The target is an HPt (histidine phosphotransfer) domain-containing protein from an unclassified Bacteroidota bacterium, and the binder is a 118-residue nanobody.

Target sequence: MNSNKYKYINLSYLNEVADGNKDLIIELIEIFKSQIPEFNDLFNSYFASSNWYQIGLVAHKAKSSVAVIGMSKLADDLKILETLSKNSEKIDTYQAYIDNFNESTKHAVSELDDYISKI

Starting nanobody: QVQLQESGGGLVQAGGSLRLSCAGSGRTNSDLLYAWFRQAPGKEREFVSSIRMKGGSTVYRDSVKGRFTIARDNAANAVYLQMNSLKPEDTAVYYCAALGTFGLLFYWGQGTQVTVSS

The two are predicted to dock like this:
Amino acid sequence: MNSNKYKYINLSYLNEVADGNKDLIIELIEIFKSQIPEFNDLFNSYFASSNWYQIGLVAHKAKSSVAVIGMSKLADDLKILETLSKNSEKIDTYQAYIDNFNESTKHAVSELDDYISKI
Amino acid sequence: QVQLQESGGGLVQAGGSLRLSCAGSGRTNSDLLYAWFRQAPGKEREFVSSIRMKGGSTVYRDSVKGRFTIARDNAANAVYLQMNSLKPEDTAVYYCAALGTFGLLFYWGQGTQVTVSS
Repeated sequence: MNSNKYKYINLSYLNEVADGNKDLIIELIEIFKSQIPEFNDLFNSYFASSNWYQIGLVAHKAKSSVAVIGMSKLADDLKILETLSKNSEKIDTYQAYIDNFNESTKHAVSELDDYISKI
Repeated sequence: QVQLQESGGGLVQAGGSLRLSCAGSGRTNSDLLYAWFRQAPGKEREFVSSIRMKGGSTVYRDSVKGRFTIARDNAANAVYLQMNSLKPEDTAVYYCAALGTFGLLFYWGQGTQVTVSS
């Protein structure tokens, strides 16, 4: 629908919620950015302690956050991780999902910073 | 699930003051952000003010800056909007909204009417 110049993010939803208020959308973006290290810490800690079900709970919450900023591919990946980890299935793949989350969110932060600089 | 209850609306003369309250229940006071929005008849909903529950950072719509003050009470899981120097253009239904600890989803209250007579 909207012309989106970004590869990882789509801010159509945030712009709708913010109702055109740039200060609010910046605040919401800063909140998202602050959540990333918390998600990464939880993923790494639960993986290291073999708490597979807890990884699924983190994936569920992270999925909601990334979906709101339009990271639909990452949201789909996190839905898969949630299902797998809640069932302790394919454990050897979890690190790859966690790594993908870390890398994709780094790219998203770069795009979010670019967006903030231009509004 | 967060439940939000607004109160404090009413009828006031231009130049007067009102204090809106929004009490959250069903969740801890670890919510990330509370916000006030308003919607006048026939207009789109618009942002008024927000406060981060951690750190207390505030944002205001330009048209209310200096007249409205948002405040928090983390122990009560509540926020307040002090509205001074009210103008007829401030007439609207005021909605409280909250953003939870995880995810960027707003939970909305039912709204409270503010009417400012000239």

The site is mostly helical. Its nonpolar residues include Val17, Leu24, Leu28, Ile31, Phe32, Phe39, Val68 and Ile69, and its polar ones include Asp23, Glu27, Gln35, Glu38, Lys61, Ser64 and Ser65. Numbering is sequential along each chain, rather than by an antibody scheme.

Every structure and outcome here is computed, not measured. Each step makes substitutions in the template, meaning the best nanobody so far.

Imagine the starting nanobody with Leu33Ala, Ser50Gly and Phe106Ile: how would its affinity compare? It is predicted to be far lower. In the template, Leu33 rests against the target's Ile31, Phe106 meets Val17, and Ser50 grazes Leu24. All three side chains shrink, plausibly leaving nonpolar surface uncovered, though the variant cannot be placed reliably enough to tell.

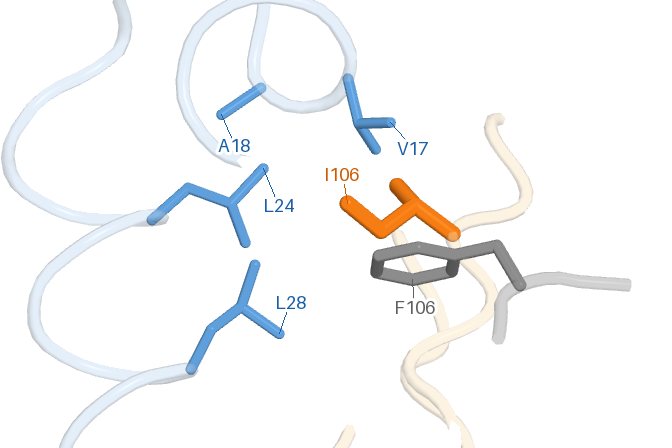
Phe106Ile near the target's Val17 and Leu28, with the old side chain gray, the new one orange and target residues blue. The close-ups each come from a single predicted structure, whose polar contacts are dashed; the text counts only contacts that most of the models share.

Were the binder to carry Arg52Asn and Val59Lys, how would it fare? Likely worse, by prediction, and its position becomes uncertain. Arg52 in CDR2 forms a salt bridge with the target's Glu27 and leans on Ile31. Short, neutral asparagine cannot form that bridge, and a lysine near Val59's acidic neighbors, Asp23 and Glu27, apparently does not compensate.

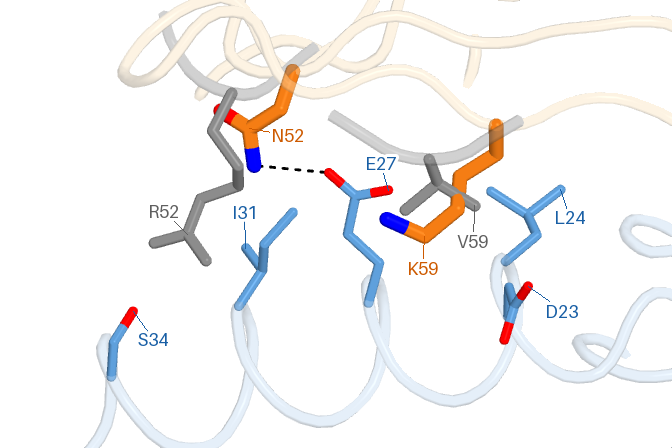
Arg52Asn and Val59Lys beside the target's Asp23, Glu27 and Ile31.

Is binding diminished with Arg52Gly, Gly103Val and Leu105Tyr? Yes, the prediction is weaker, with no dependable structure. The Glu27 salt bridge is again removed. In CDR3, valine could also constrain the backbone where Gly103 hydrogen-bonds to the target's Ser65, while tyrosine adds bulk where Leu105 brushes Tyr13 and Val68.

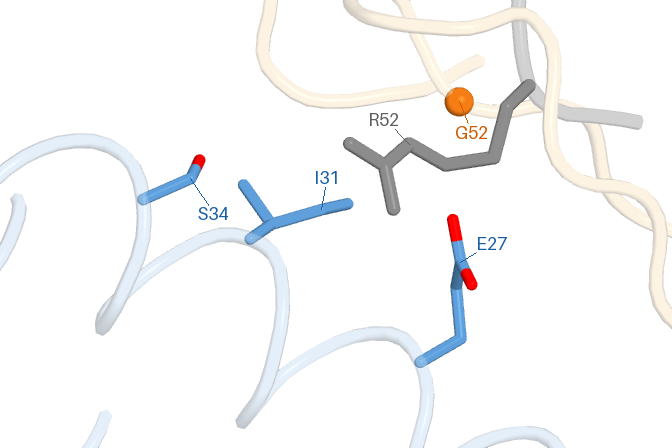
Arg52Gly beside the target's Glu27 and Ile31.

How would affinity compare with Val59Lys, Thr101Ile and Phe102Leu? It is computed to be much lower. Thr101 makes a backbone hydrogen bond to the target's Gln35, Phe102 lies against Phe39 and Lys61, and Val59 sits by Asp23 and Glu27. With three such positions changed and no trustworthy model, the loss cannot be assigned to any one.

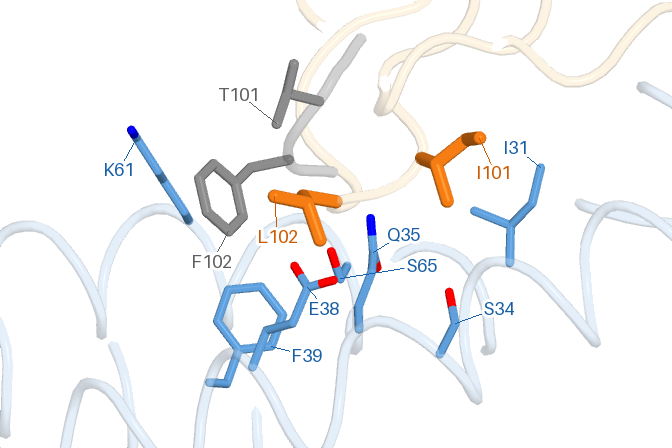
Thr101Ile and Phe102Leu, laid onto the template's pose, near the target's Gln35, Phe39 and Lys61.

How would a binder with Val59Tyr and Leu99Phe fare? It is expected to do worse, and its placement is unresolved. Both substitutions introduce rings, one against the target's Asp23 and Glu27, the other where Leu99 only skims Leu28 and Ile31. Crowding is a possible explanation.

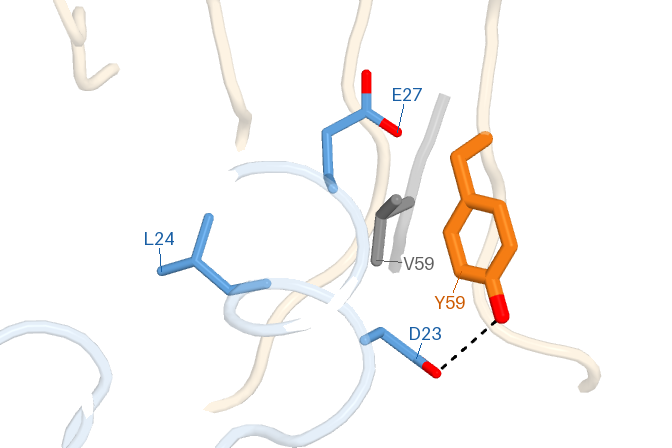
Val59Tyr beside the target's Asp23, Leu24 and Glu27.

Do Leu32Ile, Gly103His and Leu104Tyr diminish binding? No, predicted binding is about the same, but the nanobody sits differently. Its residue 32 moves from the target's Ile31 to Glu27 and Leu28, and the backbone bond at 103 switches from Ser65 to Gln35. Where Leu104 covered Ile31 and Val68, tyrosine lies along Lys61 and hydrogen-bonds to it. These contacts trade one arrangement for another, so the template stays.

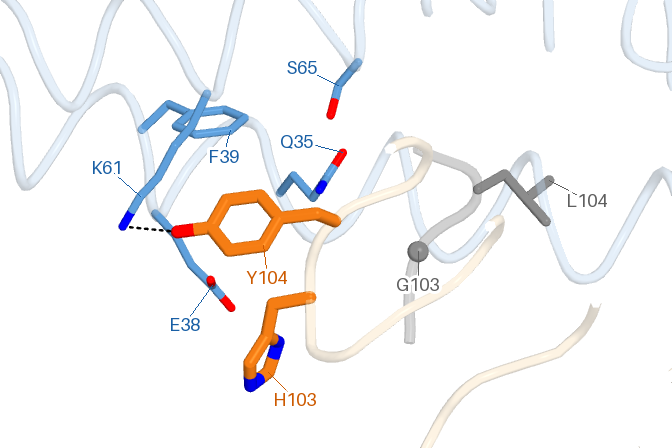
Gly103His and Leu104Tyr near the target's Gln35, Lys61 and Ser65, with the old binder laid onto the new pose.

Imagine the template with Leu32Val, Lys54Gly and Phe102Leu: what happens to affinity? It is predicted to be far higher, and all three substitutions are carried forward. Val32 keeps the contact with the target's Ile31, and position 54 has no lasting contact either way. Leu102 retains Phe39 and Lys61 and adds Glu38. Elsewhere, the binder's Gly103 and Phe47 gain backbone bonds to Gln35 and Asp19 respectively, and Leu104 reaches Ser65.

The smaller, more flexible leucine may let CDR3 settle more closely, but its effect is not isolated. It also appeared in the poor variant with Val59Lys and Thr101Ile, so it guarantees nothing alone.

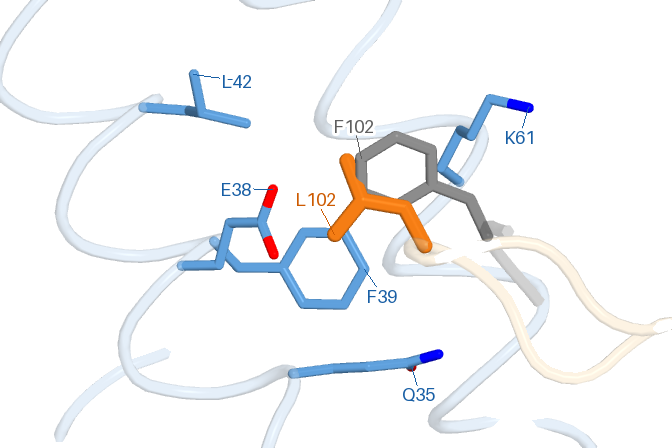
Phe102Leu among the target's Glu38, Phe39 and Lys61.

Were this new template to carry Arg52Tyr and Leu102Val, how would it fare? Far worse, according to a prediction that finds no convincing fit. Tyrosine lacks the charge to pair with the target's Glu27, and valine may be too short to span Glu38, Phe39 and Lys61 as leucine does.

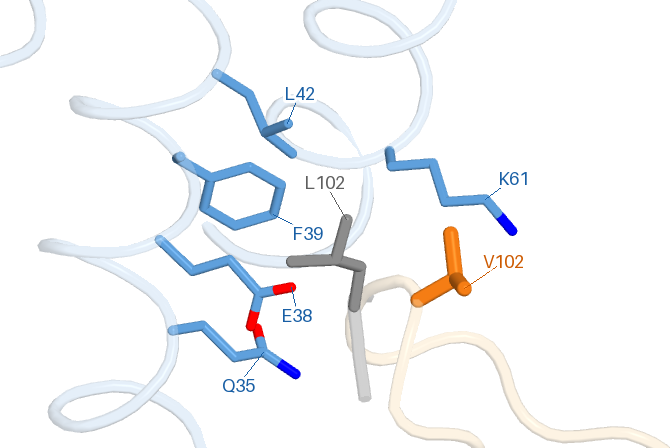
Leu102Val, laid onto the template's pose, near the target's Glu38, Phe39 and Lys61.

Is binding diminished by Leu33Phe, Thr101Ser and Gly103Ile? Yes, sharply in the computation, which leaves the binding geometry unclear. A ring replaces the leucine touching the target's Ile31. The other substitutions alter residues whose backbones bond to Gln35 and, for Gly103, Ser65. Branched isoleucine may fit that stretch of loop badly.

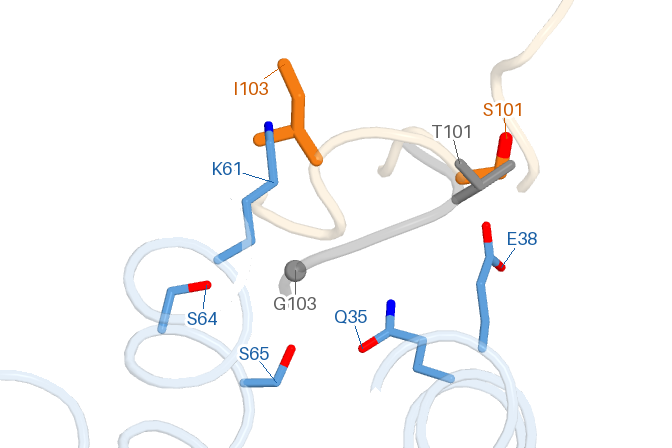
Thr101Ser and Gly103Ile, laid onto the template's pose, near the target's Gln35 and Ser65.

How would affinity compare with Ser50Ala, Gly100Lys and Leu102Phe? It is modelled as lower. Ala50 grazes the target's Leu24 as serine did, while Lys100 loses glycine's faint contact with Gln35. The restored Phe102 keeps Lys61 but lets go of Glu38 and Phe39.

Gly103 also loses its Gln35 bond, Leu104 leaves Ser65, and Leu105 exchanges Ser64 for Tyr13. Several earlier gains are thus undone, consistent with a preference for leucine at 102, although Lys100 could be responsible too.

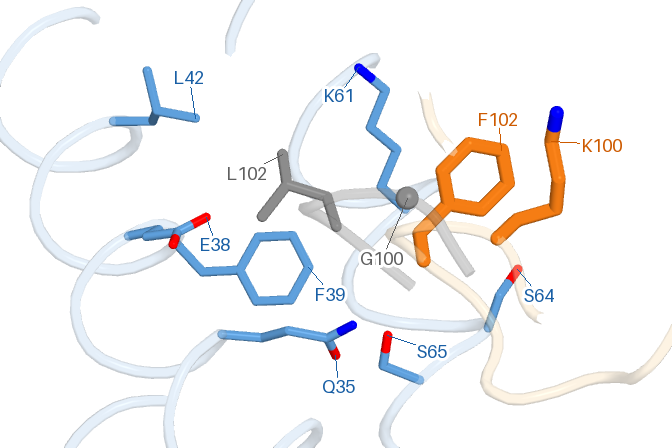
Gly100Lys and Leu102Phe near the target's Gln35, Glu38, Phe39 and Lys61.

How would the binder fare with Ser50Val and Leu99Asp? Much worse, by prediction, with no reliable placement. Both original residues touch the target only lightly, Ser50 at Leu24 and Leu99 at Leu28 and Ile31. Valine adds bulk, and aspartate would put a charge beside nonpolar side chains, where shedding water is costly.

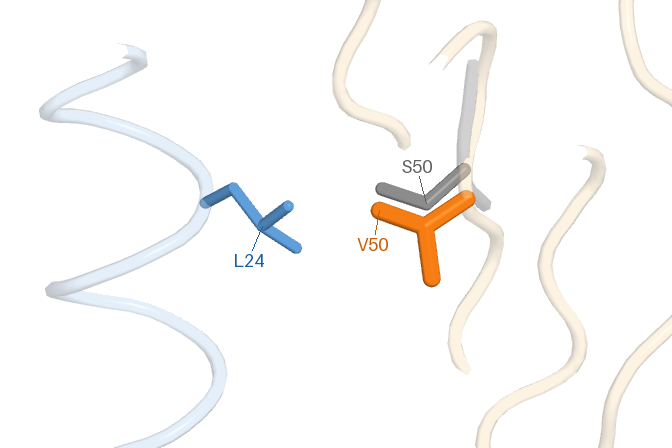
Ser50Val beside the target's Leu24.

Do Gly100Leu and Gly103Ser diminish binding? Yes, predicted binding falls steeply and the complex is poorly defined. Gly100 just reaches the target's Gln35, while Gly103 bonds to Gln35 and Ser65 through its backbone. Glycine permits bends that other residues resist, so either replacement could reshape CDR3.

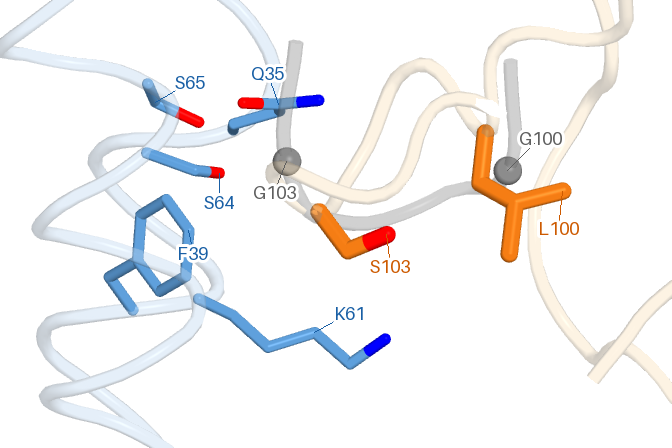
Gly100Leu and Gly103Ser, laid onto the template's pose, near the target's Gln35 and Ser65.

Imagine a version with Thr101Ile and Phe106Leu: how does its affinity compare? It is expected to be far lower, and no clear arrangement emerges. Isoleucine removes a hydroxyl from the residue whose backbone bonds to the target's Gln35, and leucine offers Val17 less surface than phenylalanine. Both Thr101Ile variants fare badly, as do both that shrink Phe106, though always alongside other changes.

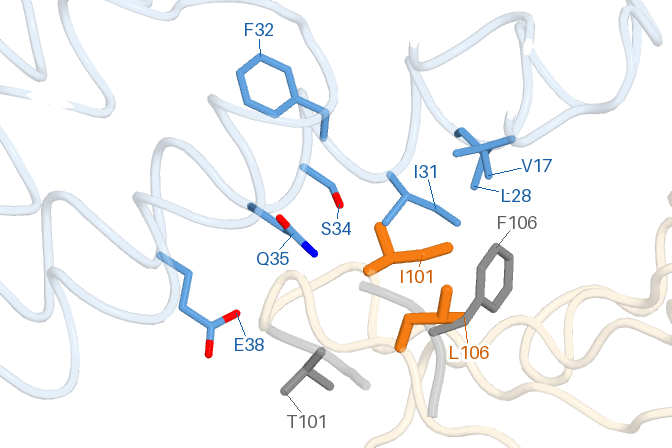
Thr101Ile and Phe106Leu, laid onto the template's pose, near the target's Val17, Leu28 and Gln35.

Were the binder to carry Leu99Gly and Gly103Asn, how would it fare? The forecast is far worse, without a credible docked structure. Removing Leu99's side chain could leave a gap by the target's Leu28 and Ile31 or loosen the base of CDR3. Asparagine might also disturb Gly103's backbone bonds to Gln35 and Ser65.

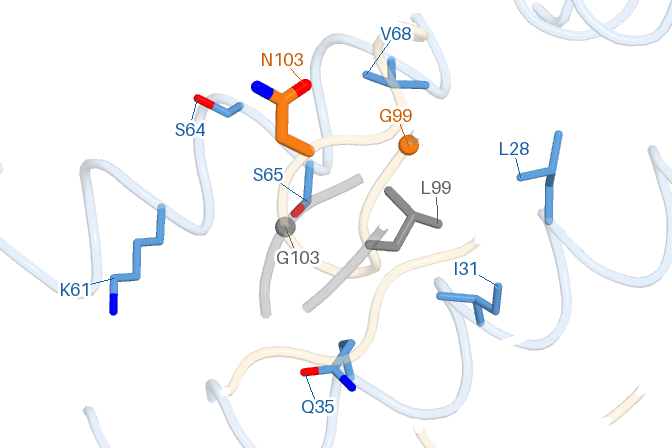
Leu99Gly and Gly103Asn near the target's Leu28, Ile31, Gln35 and Ser65.

Is binding diminished with Ser57Arg and Gly103Ser? No, it is predicted to be greatly enhanced, and both substitutions join the template. Ser57's hydrogen bond to the target's Glu27 becomes a salt bridge from Arg57, which also lies against that glutamate. Ser103 keeps the backbone bond to Gln35 but loses the one to Ser65. The binder's Thr101 gains a backbone bond to Lys61 and Phe106 reaches Leu28, while Leu105 leaves Ser64.

The added charge pairing is an appealing explanation, but neither substitution is tested alone. Since serine can be accommodated at 103, Gly100Leu looks the likelier cause of their earlier joint loss.

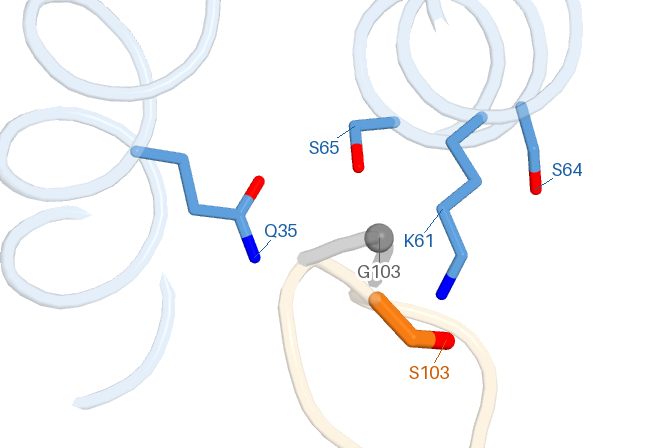
Gly103Ser among the target's Gln35, Lys61, Ser64 and Ser65.

How would Ser50Ile, Leu104Ile and Leu105Arg change this template's affinity? The prediction is far lower, despite some new contacts. Ile50 presses against the target's Leu24 and Glu27, and Arg105 keeps Val68 while hydrogen-bonding to Ser64. Leu104, however, nestles among Ile31, Phe32, Ser65, Val68 and Ile69, and isoleucine gives up Ile31 and Ile69 while picking up Leu28. Branching nearer the backbone may suit this nonpolar patch less well, or Ile50 may crowd Glu27.

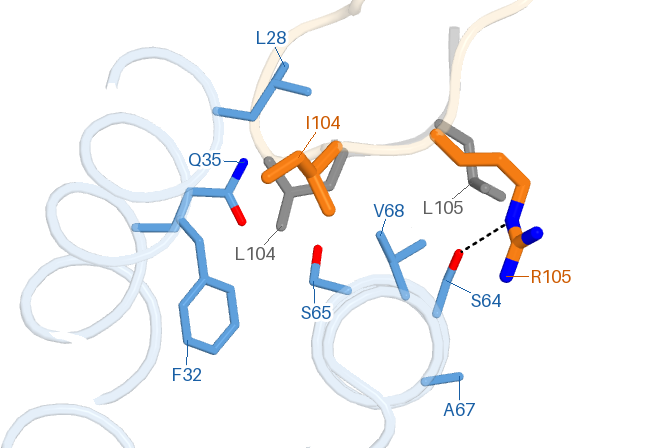
Leu104Ile and Leu105Arg near the target's Phe32, Ser64, Ser65 and Val68.

How would a binder with Tyr34Met and Leu99Ile fare? Far worse, as computed. Residue 34 makes no persistent target contact in either form, and Ile99 still skims the target's Leu28 but no longer Ile31. Farther along, Thr101 loses its Lys61 bond and Leu102 loses Gln35 and Glu38. The direct changes explain little, which suggests that these positions help hold CDR3 in shape.

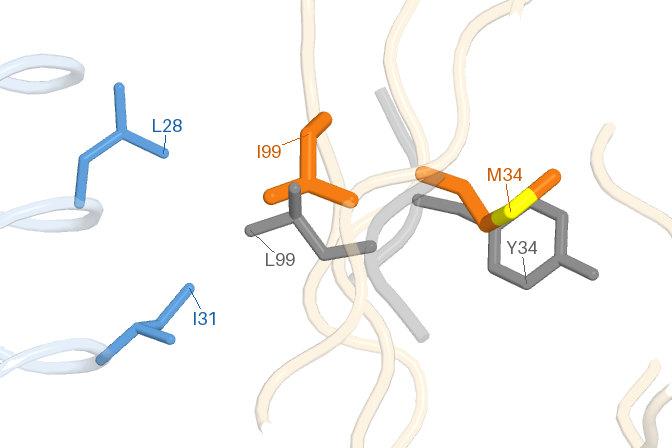
Tyr34Met and Leu99Ile near the target's Leu28 and Ile31.

Is binding diminished by Gly100Leu and Leu105Asn? Yes, heavily in the prediction, and the nanobody cannot be positioned with confidence. Polar asparagine replaces a leucine resting on the target's Val68. Gly100 has no regular target contact here, yet every variant replacing it does worse, perhaps because the loop needs its flexibility.

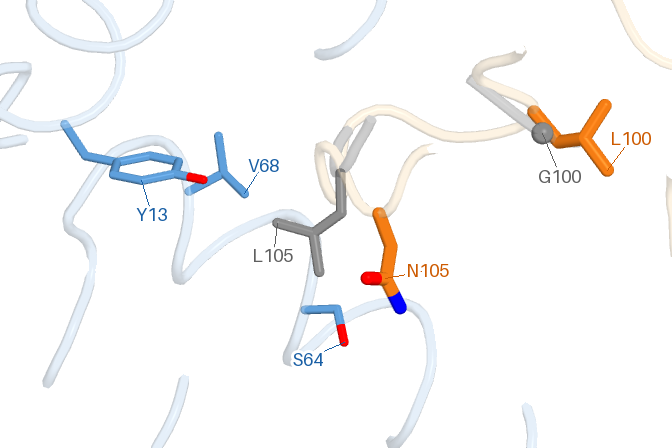
Gly100Leu and Leu105Asn with the target's Tyr13, Ser64 and Val68.

The best design overall carries Leu32Val, Lys54Gly, Ser57Arg, Phe102Leu and Gly103Ser. It is predicted to bind far better than the starting nanobody, and its interface is modelled with confidence.

Final nanobody: QVQLQESGGGLVQAGGSLRLSCAGSGRTNSDVLYAWFRQAPGKEREFVSSIRMGGGRTVYRDSVKGRFTIARDNAANAVYLQMNSLKPEDTAVYYCAALGTLSLLFYWGQGTQVTVSS

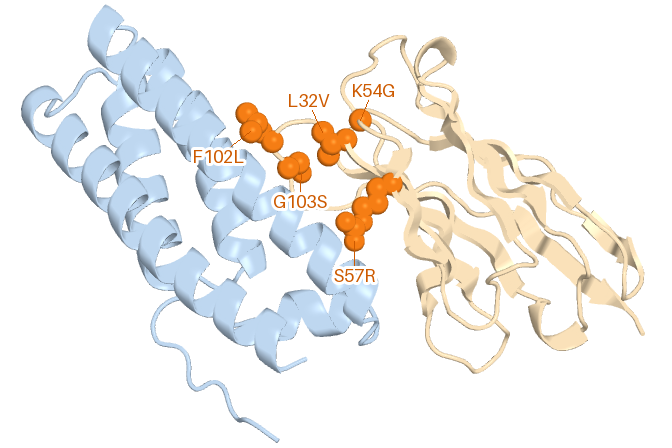
The final complex, with the target pale blue, the binder pale orange and side chains that differ from the start as orange spheres.

So what does this target want? The predictions favor a nonpolar CDR3 surface: Leu104 against the target's Ile31, Phe32, Val68 and Ile69, Leu102 by Gln35, Glu38 and Phe39, Leu105 on Val68, and aromatic Phe106 on Val17 and Leu28. Small polar Thr101 and Ser103 supply backbone bonds to Lys61 and Gln35. From CDR2, positively charged Arg52 and Arg57 pair with Glu27, with compact Val59 alongside. The binder's Leu33 covers Ile31, and framework Phe47 meets Asn21 and Leu24.

Because substitutions always came in groups, the warnings are inferences. The predictions disfavor removing Arg52, shrinking Phe106, putting valine or isoleucine at 50 or 103, and making position 105 polar. They also favor leaving Tyr34, Leu99 and Gly100 alone, since residues that hardly meet the target may still position the ones that do.